Designing an antibody against Methanopyrus kandleri peptidyl-tRNA hydrolase

How does an antibody grip a surface crowded with both kinds of charge? This site on peptidyl-tRNA hydrolase from Methanopyrus kandleri mixes glutamates, lysines and arginines with a few hydrophobic side chains, and any charge a binder covers needs a partner to replace the water it loses. All structures and binding effects here are computed, not measured, and may be mistaken.

Target sequence: MYKQVIVVRGDLKLSRGKLAAQVAHASLGAFLRAKESGAPVEEWLREGQKKVVLKCKDKEELLELHELAKRRGLPSFLVRDAGLTELEPGTVTCLGIGPEREEEIDRVTGDLPLLR

Starting antibody Fv: VH: QVQLVESGGGVVRPGRSLRLSCAASGFKQIFPDDNWVRQAPGKGLEWVAYIEEGGIEWYYRDSVKGRFTISRDDSKNTLYLQMNSLRTEDTAVYYCARYDESYDKDSGIRGYEIVWGLGTTVTVSS VL: DIVMTQSPLSLSVTPGEPASISCRSSQSLLSKTRSNFLDWYLQKPGHSPQLLIYLASELLSGVPDRFSGSGSGTEYTLKISRVEAEDVGVYYCMQFKKSTDTFGQGTKLEIK

The two are predicted to dock like this:
């Protein structure tokens, strides 16, 4: 079973539409990176592109998760707001990880709660 | 095969400038994570600068802030370090280093590695 | 910034004997996800550095299993169960918990 995880910062106040756009950015970026590295993205696509959106506490935790994903060899993509949201331009907002086998992604994000 | 090759080192007087280049080949990544690390003669390794995902974030050690600028030219797959106001303390071999990742489709195992160049020597002397 | 302190700074070992290198950080390198943000590098004479161990204890592919890493928080150890001639060089620990990565001073390993 393959999945992709998107981690959003719980300390940011984004409208639903803006949050959705940031999550989409992270998902696409991580997918492209996975494809370039030779990962079996086709299996994830065939299985229905399972995505899970999780919440972390703040920017520090998000950046730590990014570094951990890199050390685990997981495809990942960090998203910076281009200034089209209610946030300050250049704000780091979310992180895409995968697609990859669920057990491998869980080594990085398995303790994080779902975004409600 | 992946490879990083530094160039642009030389001997200069204090206060002058140099631009180091790091040409990358064989990598699949569009948004690489690149570093400059230096080593003074007879001394240990010292991180200098980092550029994340082709330029989304960049960081410098305090002693070089305002004097050094890291950048990339994606069309040439080349990393740069512009070094201004050089000091004798900047004398070192300068390495570029890149995070590289791969996926082995047969085993299903992902690889992690940091690829280093061979270094280019900068000497700042009066 | 996080200061990394290595001990010993120099080590002379008889071939076939074990070696142990310590690394201490001024702040905890343990992440909220319980991973230790520390890597070990080896720089062989005349060569660029090479990664040996990542996340304190994970051997990089192709590194002989006589190498091991352990530790958590502020104290870390690299061990070589049987030193071989090819193991000669300078060993560095490096923290990456902050965006301003820092190296230890290095430990030079020589053969007696």
């Amino acid at each position: 079973m393959y999945k992709q995880v998107i981690v959003v910062r719980g300390d940011l106040k984004l409208s639903r539409g803006k949050l959705a756009a940031q999550v989409a950015h992270a998902s696409l970026g991580a997918f492209l990176r996975a494809k370039e590295s030779g990962a079996p993205v086709e299996e994830w696509l065939r299985e229905g592109q399972k995505k899970v959106v999780l919440k972390c506490k703040d920017k520090e935790e998000l950046l730590e998760l990014h570094e951990l994903a890199k050390r685990r060899g997981l495809p990942s993509f960090l998203v910076r707001d281009a200034g089209l949201t209610e946030l300050e331009p250049g704000t780091v907002t979310c992180l895409g990880i995968g697609p990859e086998r669920e057990e491998e992604i869980d080594r990085v994000t398995g303790d994080l709660p779902l975004l409600r | 095969q992946v490879q990083l090759v530094e160039s642009g080192g030389g001997v200069v007087r204090p206060g002058r400038s140099l631009r180091l280049s790091c040409a990358a080949s064989g990598f699949k990544q569009i948004f690489p994570d690149d570093n400059w690390v230096r080593q003074a003669p007879g001394k240990g390794l010292e991180w200098v600068a980092y550029i994340e995902e082709g330029g989304i974030e960049w960081y410098y050690r305090d002693s070089v802030k305002g004097r050094f600028t890291i950048s990339r030219d994606d069309s040439k797959n080349t990393l740069y370090l512009q070094m201004n106001s050089l000091r004798t303390e900047d004398t070192a071999v300068y390495y570029c280093a890149r995070y590289d990742e791969s996926y082995d489709k047969d085993s299903g195992i992902r690889g992690y590695e940091i690829v280093w160049g061979l270094g280019t020597t900068v000497t700042v002397s009066s | 910034d996080i200061v990394m302190t290595q001990s010993p700074l120099s080590l002379s070992v008889t071939p076939g004997e074990p070696a142990s290198i310590s690394c201490r950080s001024s702040q905890s390198l343990l992440s909220k996800t319980r991973s230790n943000f520390l890597d070990w590098y080896l720089q062989k004479p005349g060569h660029s550095p090479q990664l040996l161990i990542y996340l304190a204890s994970e051997l990089l592919s192709g590194v002989p299993d006589r190498f091991s890493g352990s530790g958590s928080g502020t104290e870390y150890t690299l061990k070589i169960s049987r030193v071989e001639a090819e193991d000669v060089g300078v060993y560095y620990c490096m923290q990456f918990k902050k965006s301003t990565d820092t190296f230890g001073q290095g430990t030079k390993l020589e053969i007696k």

Numbering runs sequentially along each chain. Antibody residues are marked heavy-chain or light-chain, and unmarked numbered residues are the target's. Each variant is made from, and compared with, the best design so far.

1. What do heavy-chain Y112W and light-chain S35A do? The tyrosine lies against Lys70 and hydrogen-bonds to Arg71, while the serine touches Leu68. The pair is predicted to boost binding and is carried forward. Tryptophan covers Arg71 and Gly73 and bonds to the Arg71 backbone, and alanine stays on Leu68. Either the broader ring or a less polar neighbor for the leucine may help.

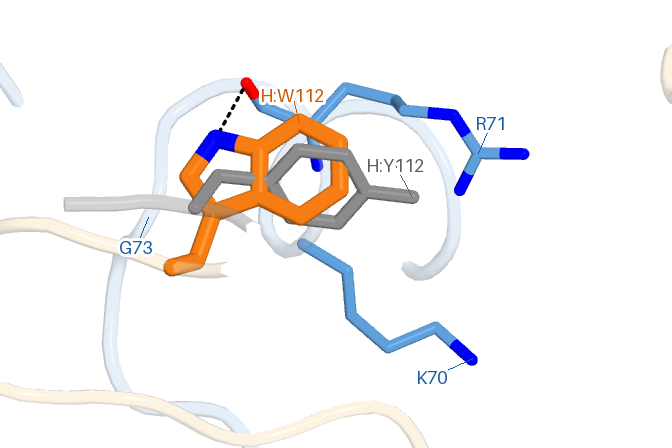
Heavy-chain Y112W, old side chain gray and new orange, with target Lys70, Arg71 and Gly73 in blue. Here and below, any dashes link polar atoms that lie close in one sampled model; the description keeps to bonds found in a majority of the models.

2. How do heavy-chain Y103M and light-chain Y54D fare? The first tyrosine bonds backbone to backbone with Ser37 and covers Gly38, Ala39 and Pro40; the second touches Arg71. This variant is expected to be a weaker binder. Aspartate forms a salt bridge with Arg71, but methionine reaches only Gly38, so lost aromatic packing may outweigh the new ion pair.

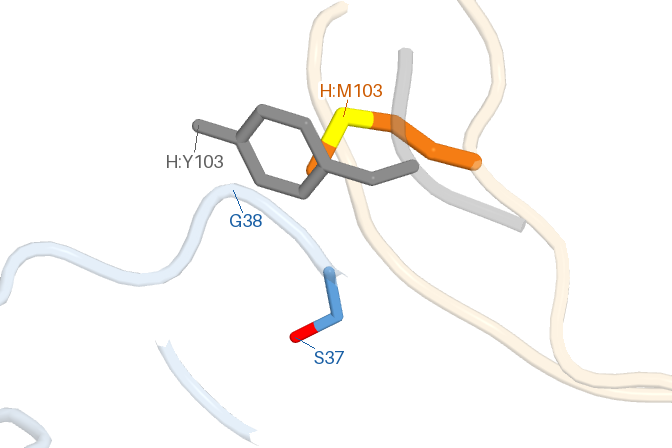
Heavy-chain Y103M near Ser37 and Gly38, with the old binder laid onto the new pose.

3. What about heavy-chain I56W with light-chain E58W? The isoleucine contacts Leu78 and Arg80, and the glutamate pairs with Arg72. Together the mutations are predicted to diminish binding. The heavy-chain tryptophan rests on Arg80 and Gly90, while the other only grazes Arg72 and Arg107. The missing salt bridge is a plausible cause.

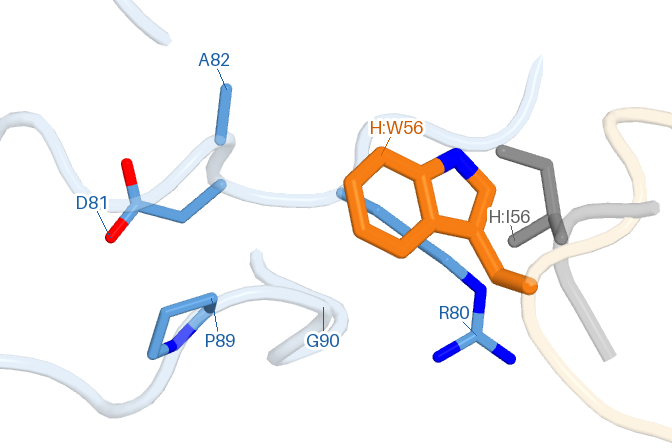
Heavy-chain I56W near Arg80 and Gly90, with the old binder laid onto the new pose.

4. What if heavy-chain Y103M comes with light-chain K98Y? The tyrosine spans Ser37 to Pro40, and the lysine forms a salt bridge with Glu60. The variant is predicted to bind more weakly. Neither replacement keeps a stable hold on the target, so either loss could be responsible.

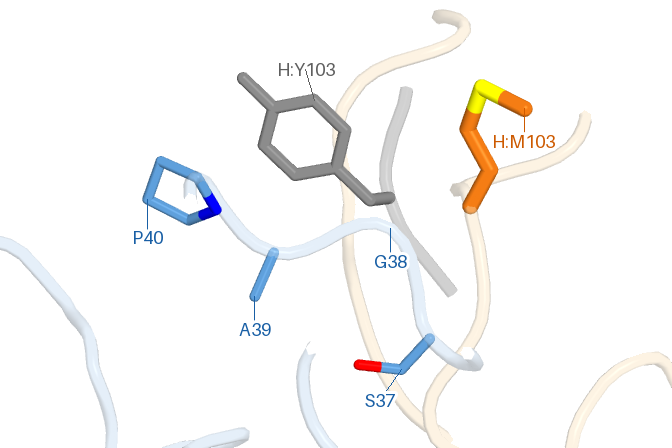
Heavy-chain Y103M beside Ser37, Gly38, Ala39 and Pro40.

5. What follows from heavy-chain I56W and R110K? The isoleucine touches Leu78 and Arg80; the arginine lies on Gly73 and Pro75 and pairs with Glu100. Predicted binding is about the same, and neither is kept. Tryptophan contacts Arg80, Ala82 and Gly90, while lysine bridges to Glu100 and Glu104, suggesting that another cation can serve here.

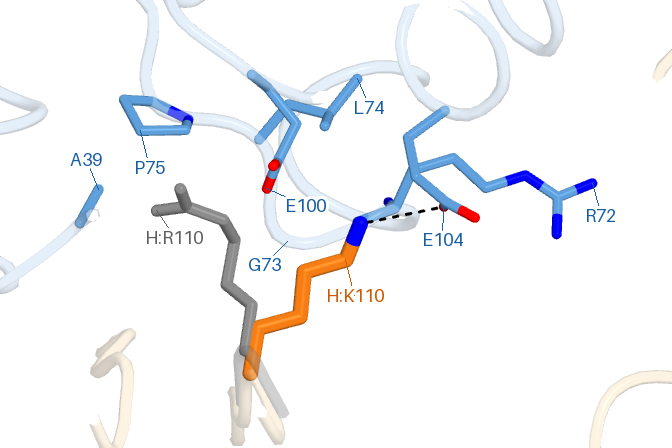
Heavy-chain R110K with Arg72, Gly73, Pro75, Glu100 and Glu104.

6. Do heavy-chain W58Q and Y103K matter? The tryptophan leans on Arg80, and the tyrosine runs along Ser37 to Pro40. The variant is expected to bind about as well and is set aside. Glutamine makes no lasting contact and lysine only brushes Ser37 and Gly38; the contacts do not explain why this costs so little.

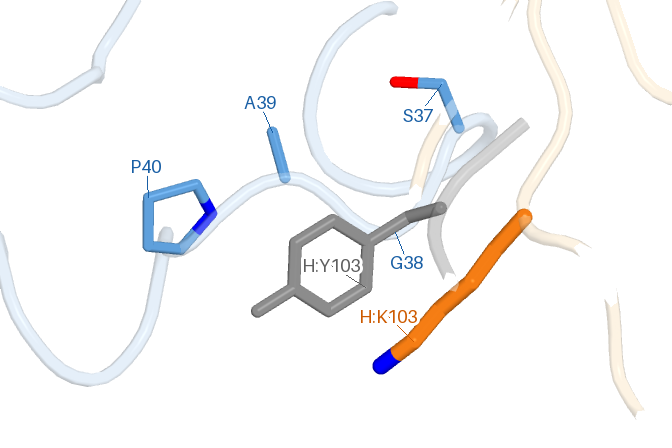
Heavy-chain Y103K beside Ser37, Gly38, Ala39 and Pro40.

7. What happens with heavy-chain G54D and R110H? The glycine has no regular partner, whereas the arginine pairs with Glu100. Binding is predicted to weaken. Aspartate finds no partner either, and histidine hydrogen-bonds to Glu100 and the Gly73 backbone. Being mostly neutral, it probably cannot make up for the salt bridge.

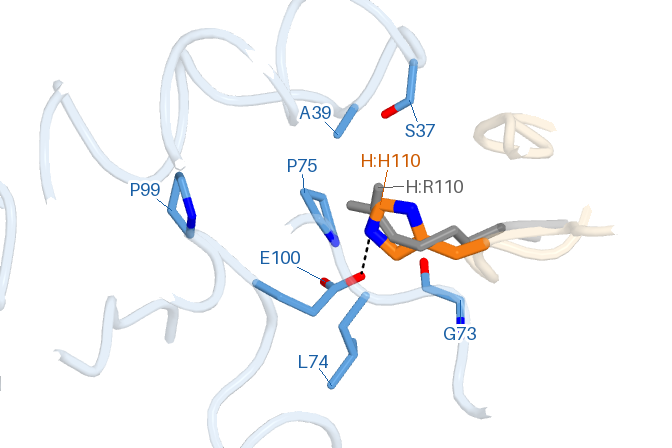
Heavy-chain R110H with Gly73, Pro75 and Glu100.

8. How does the site take heavy-chain R110F and light-chain T33I? The arginine offsets the charge of Glu100, and the threonine touches Leu68. This is expected to be a far weaker binder. No reliable bound structure emerges, so blaming the lost charge is only a guess.

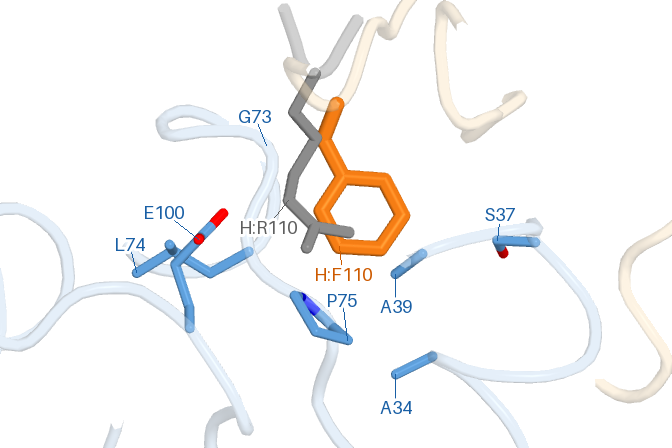
Heavy-chain R110F near Gly73, Pro75 and Glu100.

9. And heavy-chain R110F alongside heavy-chain K28T? The arginine pairs with Glu100, while the lysine scarcely reaches Glu36. The combination is predicted to diminish binding. Threonine bonds to the Glu36 backbone, and phenylalanine settles against Ser37, Ala39, Pro75 and Glu100. A nonpolar ring seems a poor substitute for a cation beside this carboxylate.

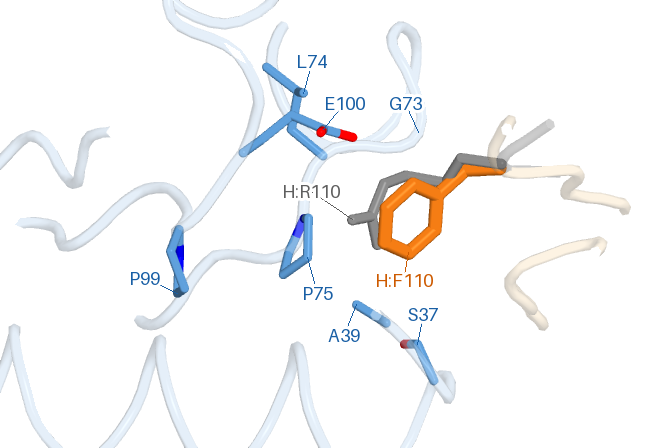
Heavy-chain R110F with Ser37, Ala39, Pro75 and Glu100.

10. What comes of heavy-chain Y59W and light-chain F37R? The tyrosine skims Lys59 and Leu63, and the phenylalanine sits on Glu64 and Leu68. The variant is predicted to bind more weakly. Tryptophan meets Leu63 and arginine pairs with Glu64, but heavy-chain Glu53 loses hydrogen bonds to His66 and Leu78, which may outweigh those gains.

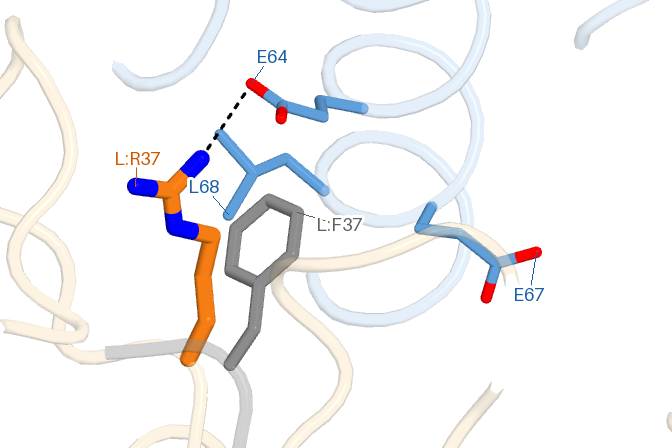
Light-chain F37R with Glu64, Glu67 and Leu68.

11. What is the effect of heavy-chain W112V and light-chain S31R? The tryptophan covers Arg71 and Gly73, and the serine grazes Glu64. A much weaker binder is expected. Arginine gains a salt bridge to Glu64, while valine touches Arg71 without bonding to its backbone. These local changes do not readily explain so large a drop.

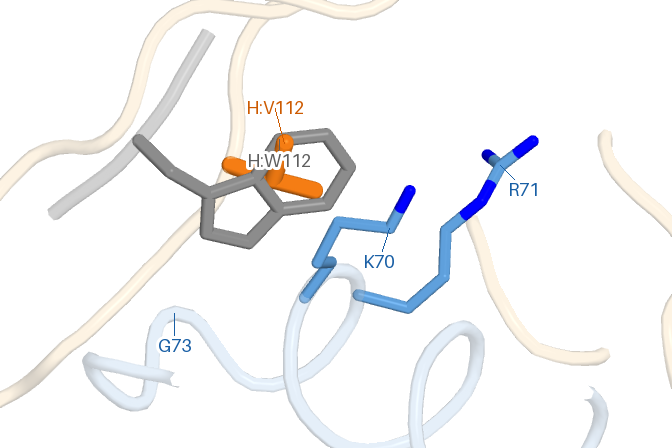
Heavy-chain W112V with Lys70, Arg71 and Gly73.

12. How about heavy-chain I30K and W112P? The isoleucine contacts Glu36, partly through its backbone, and the tryptophan bonds to the Arg71 backbone. Predicted binding hardly changes, and neither is adopted. Lysine only brushes Glu36, and proline simply rests on Arg71, so the tryptophan's hydrogen bond appears dispensable in some settings.

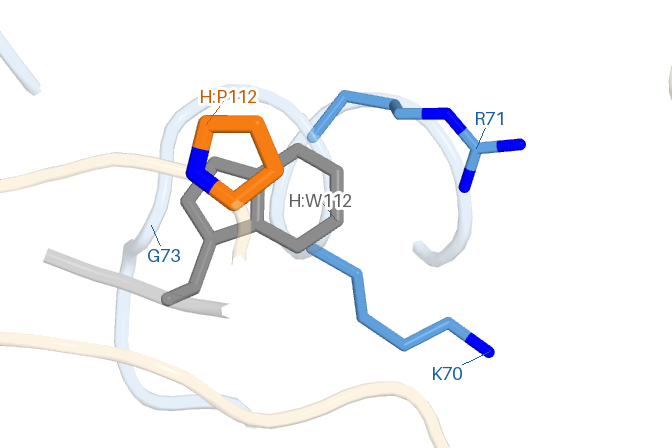
Heavy-chain W112P with Lys70, Arg71 and Gly73.

13. Where do heavy-chain G111K and light-chain F96Y lead? The glycine has no consistent contact, and the phenylalanine lies against Glu67 and Arg71. The variant is predicted to bind more tightly and becomes the best design so far. Tyrosine keeps that packing and adds a hydrogen bond to Arg71. Its hydroxyl is a likely contributor, though the lysine, which finds no partner, could act indirectly.

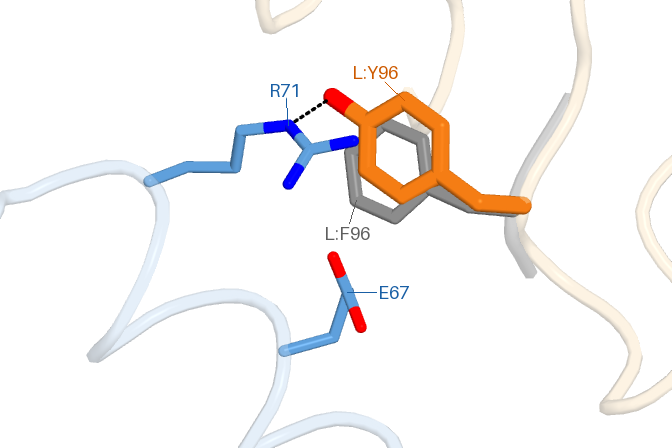
Light-chain F96Y with Glu67 and Arg71.

14. What do heavy-chain W112Y and light-chain T33M bring? The tryptophan contacts Arg71 and Gly73, and the threonine touches Leu65 and Leu68. They are predicted to diminish binding. Tyrosine returns to Lys70 and Arg71, and methionine keeps both leucines. The ring swap or the methionine's extra bulk could be responsible.

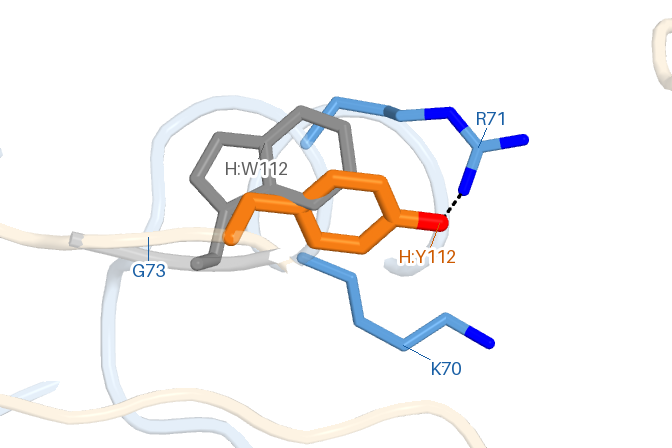
Heavy-chain W112Y with Lys70, Arg71 and Gly73.

15. How do heavy-chain D33E and W112Q compare? The aspartate pairs with Lys70, and the tryptophan lies over Arg71 and Gly73. This variant is predicted to bind far more weakly. Glutamine retains only Gly73, while glutamate keeps the salt bridge but sits near Glu67. Lost packing on Arg71 and charge repulsion may both contribute.

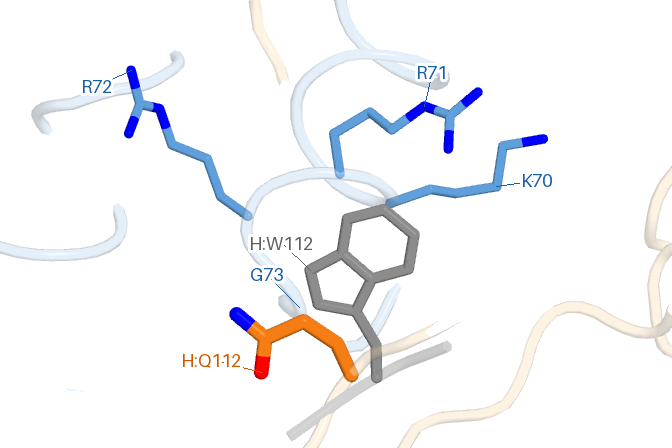
Heavy-chain W112Q with Lys70, Arg71, Arg72 and Gly73.

16. What results from heavy-chain I56Y and light-chain K32S? The isoleucine touches Arg80; the lysine pairs with Asp58 and contacts Glu61 and Glu64, but lies near Lys57. Comparable binding is expected, and the pair is not kept. Tyrosine stays on Arg80, and serine hydrogen-bonds to both glutamates, perhaps compensating for the salt bridge.

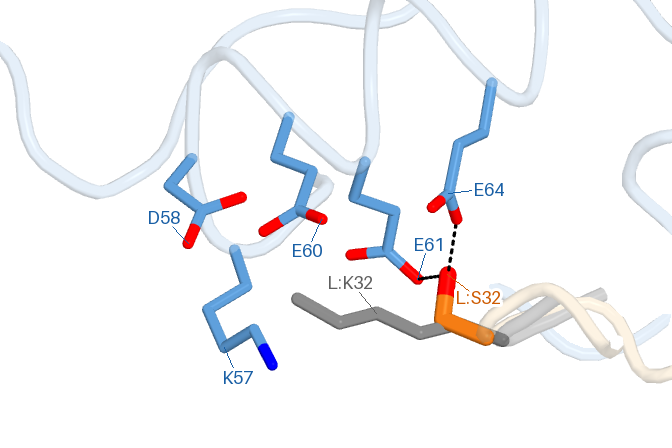
Light-chain K32S with Lys57, Asp58, Glu61 and Glu64.

17. Do heavy-chain Q29F and Y99Q change anything? The glutamine grazes Arg33 and Glu36, and the tyrosine lies against Lys70 and bonds to its backbone. The result is expected to be a weaker binder. Phenylalanine holds nothing steadily and the new glutamine merely skims Glu67, so losing the grip on Lys70 is a likely cost.

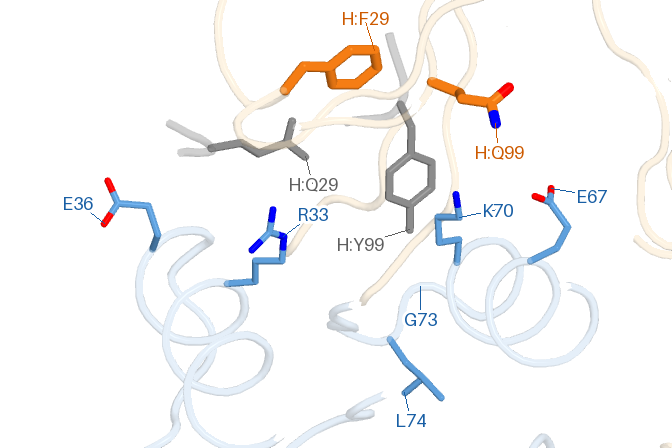
Heavy-chain Y99Q and Q29F with Arg33, Glu36, Glu67 and Lys70.

18. What of heavy-chain E53N and Y99E? The glutamate pairs with Arg33 and contacts Phe77 and Leu78, while the tyrosine holds Lys70. These are predicted to diminish binding slightly. Asparagine keeps all three partners, now hydrogen-bonding to Arg33. The new glutamate bridges to Lys70, which may soften the loss despite nearby Glu67.

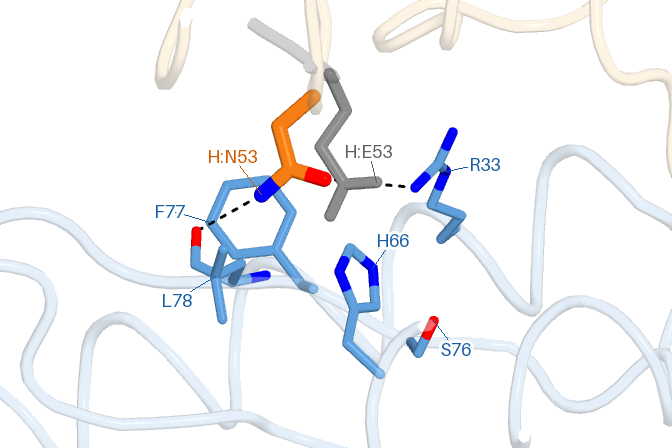
Heavy-chain E53N with Arg33, Phe77 and Leu78.

19. What happens with heavy-chain E101P and I109R? The glutamate pairs with Arg33 and touches Ser37; the isoleucine has no stable contact. The pair is predicted to boost binding and is kept. Proline just brushes Ser37 and arginine has no steady partner, so direct contacts do not explain the gain. Proline may stiffen the loop, and elsewhere heavy-chain Glu53 regains its hydrogen bond to His66.

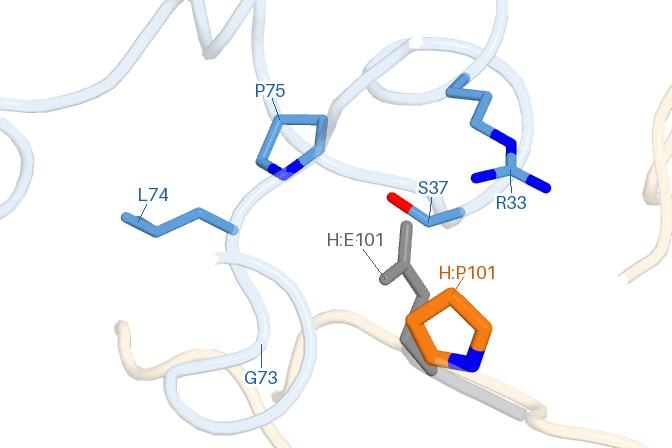
Heavy-chain E101P with Arg33, Ser37 and Pro75.

Variant 19 is the best overall and is predicted to bind far more tightly than the start, with a confidently modelled interface. It carries heavy-chain E101P, I109R, G111K and Y112W, and light-chain S35A and F96Y.

Final sequence: VH: QVQLVESGGGVVRPGRSLRLSCAASGFKQIFPDDNWVRQAPGKGLEWVAYIEEGGIEWYYRDSVKGRFTISRDDSKNTLYLQMNSLRTEDTAVYYCARYDPSYDKDSGRRKWEIVWGLGTTVTVSS VL: DIVMTQSPLSLSVTPGEPASISCRSSQSLLSKTRANFLDWYLQKPGHSPQLLIYLASELLSGVPDRFSGSGSGTEYTLKISRVEAEDVGVYYCMQYKKSTDTFGQGTKLEIK

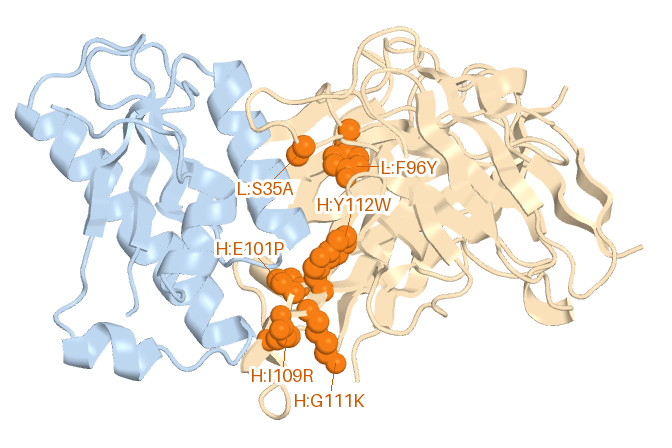
The final complex, target pale blue and binder pale orange, with mutated side chains as orange spheres.

What, then, does this target want? Mutations come in pairs, so individual preferences are inferences. The predictions favor surrounding Arg71 with aromatic rings that can also hydrogen-bond, as heavy-chain Trp112 and light-chain Tyr96 do. They favor a cation at heavy-chain 110 for Glu100, tyrosine at heavy-chain 99 for Lys70, and light-chain Ala35 and Phe37 against Leu68. Salt bridges from heavy-chain Asp33 and Glu53 and light-chain Glu58 and Lys98 appear worth keeping, while heavy-chain 56 can accept larger rings. Heavy-chain Pro101, Arg109 and Lys111 accompany gains despite little direct contact.

The predictions disfavor variants with neutral rings at heavy-chain 110, methionine at heavy-chain 103, or valine or glutamine at heavy-chain 112, although lysine at heavy-chain 103 and proline at heavy-chain 112 are tolerated. They also tend to disfavor trading a well-seated aromatic ring for a new salt bridge, even on so charged a surface.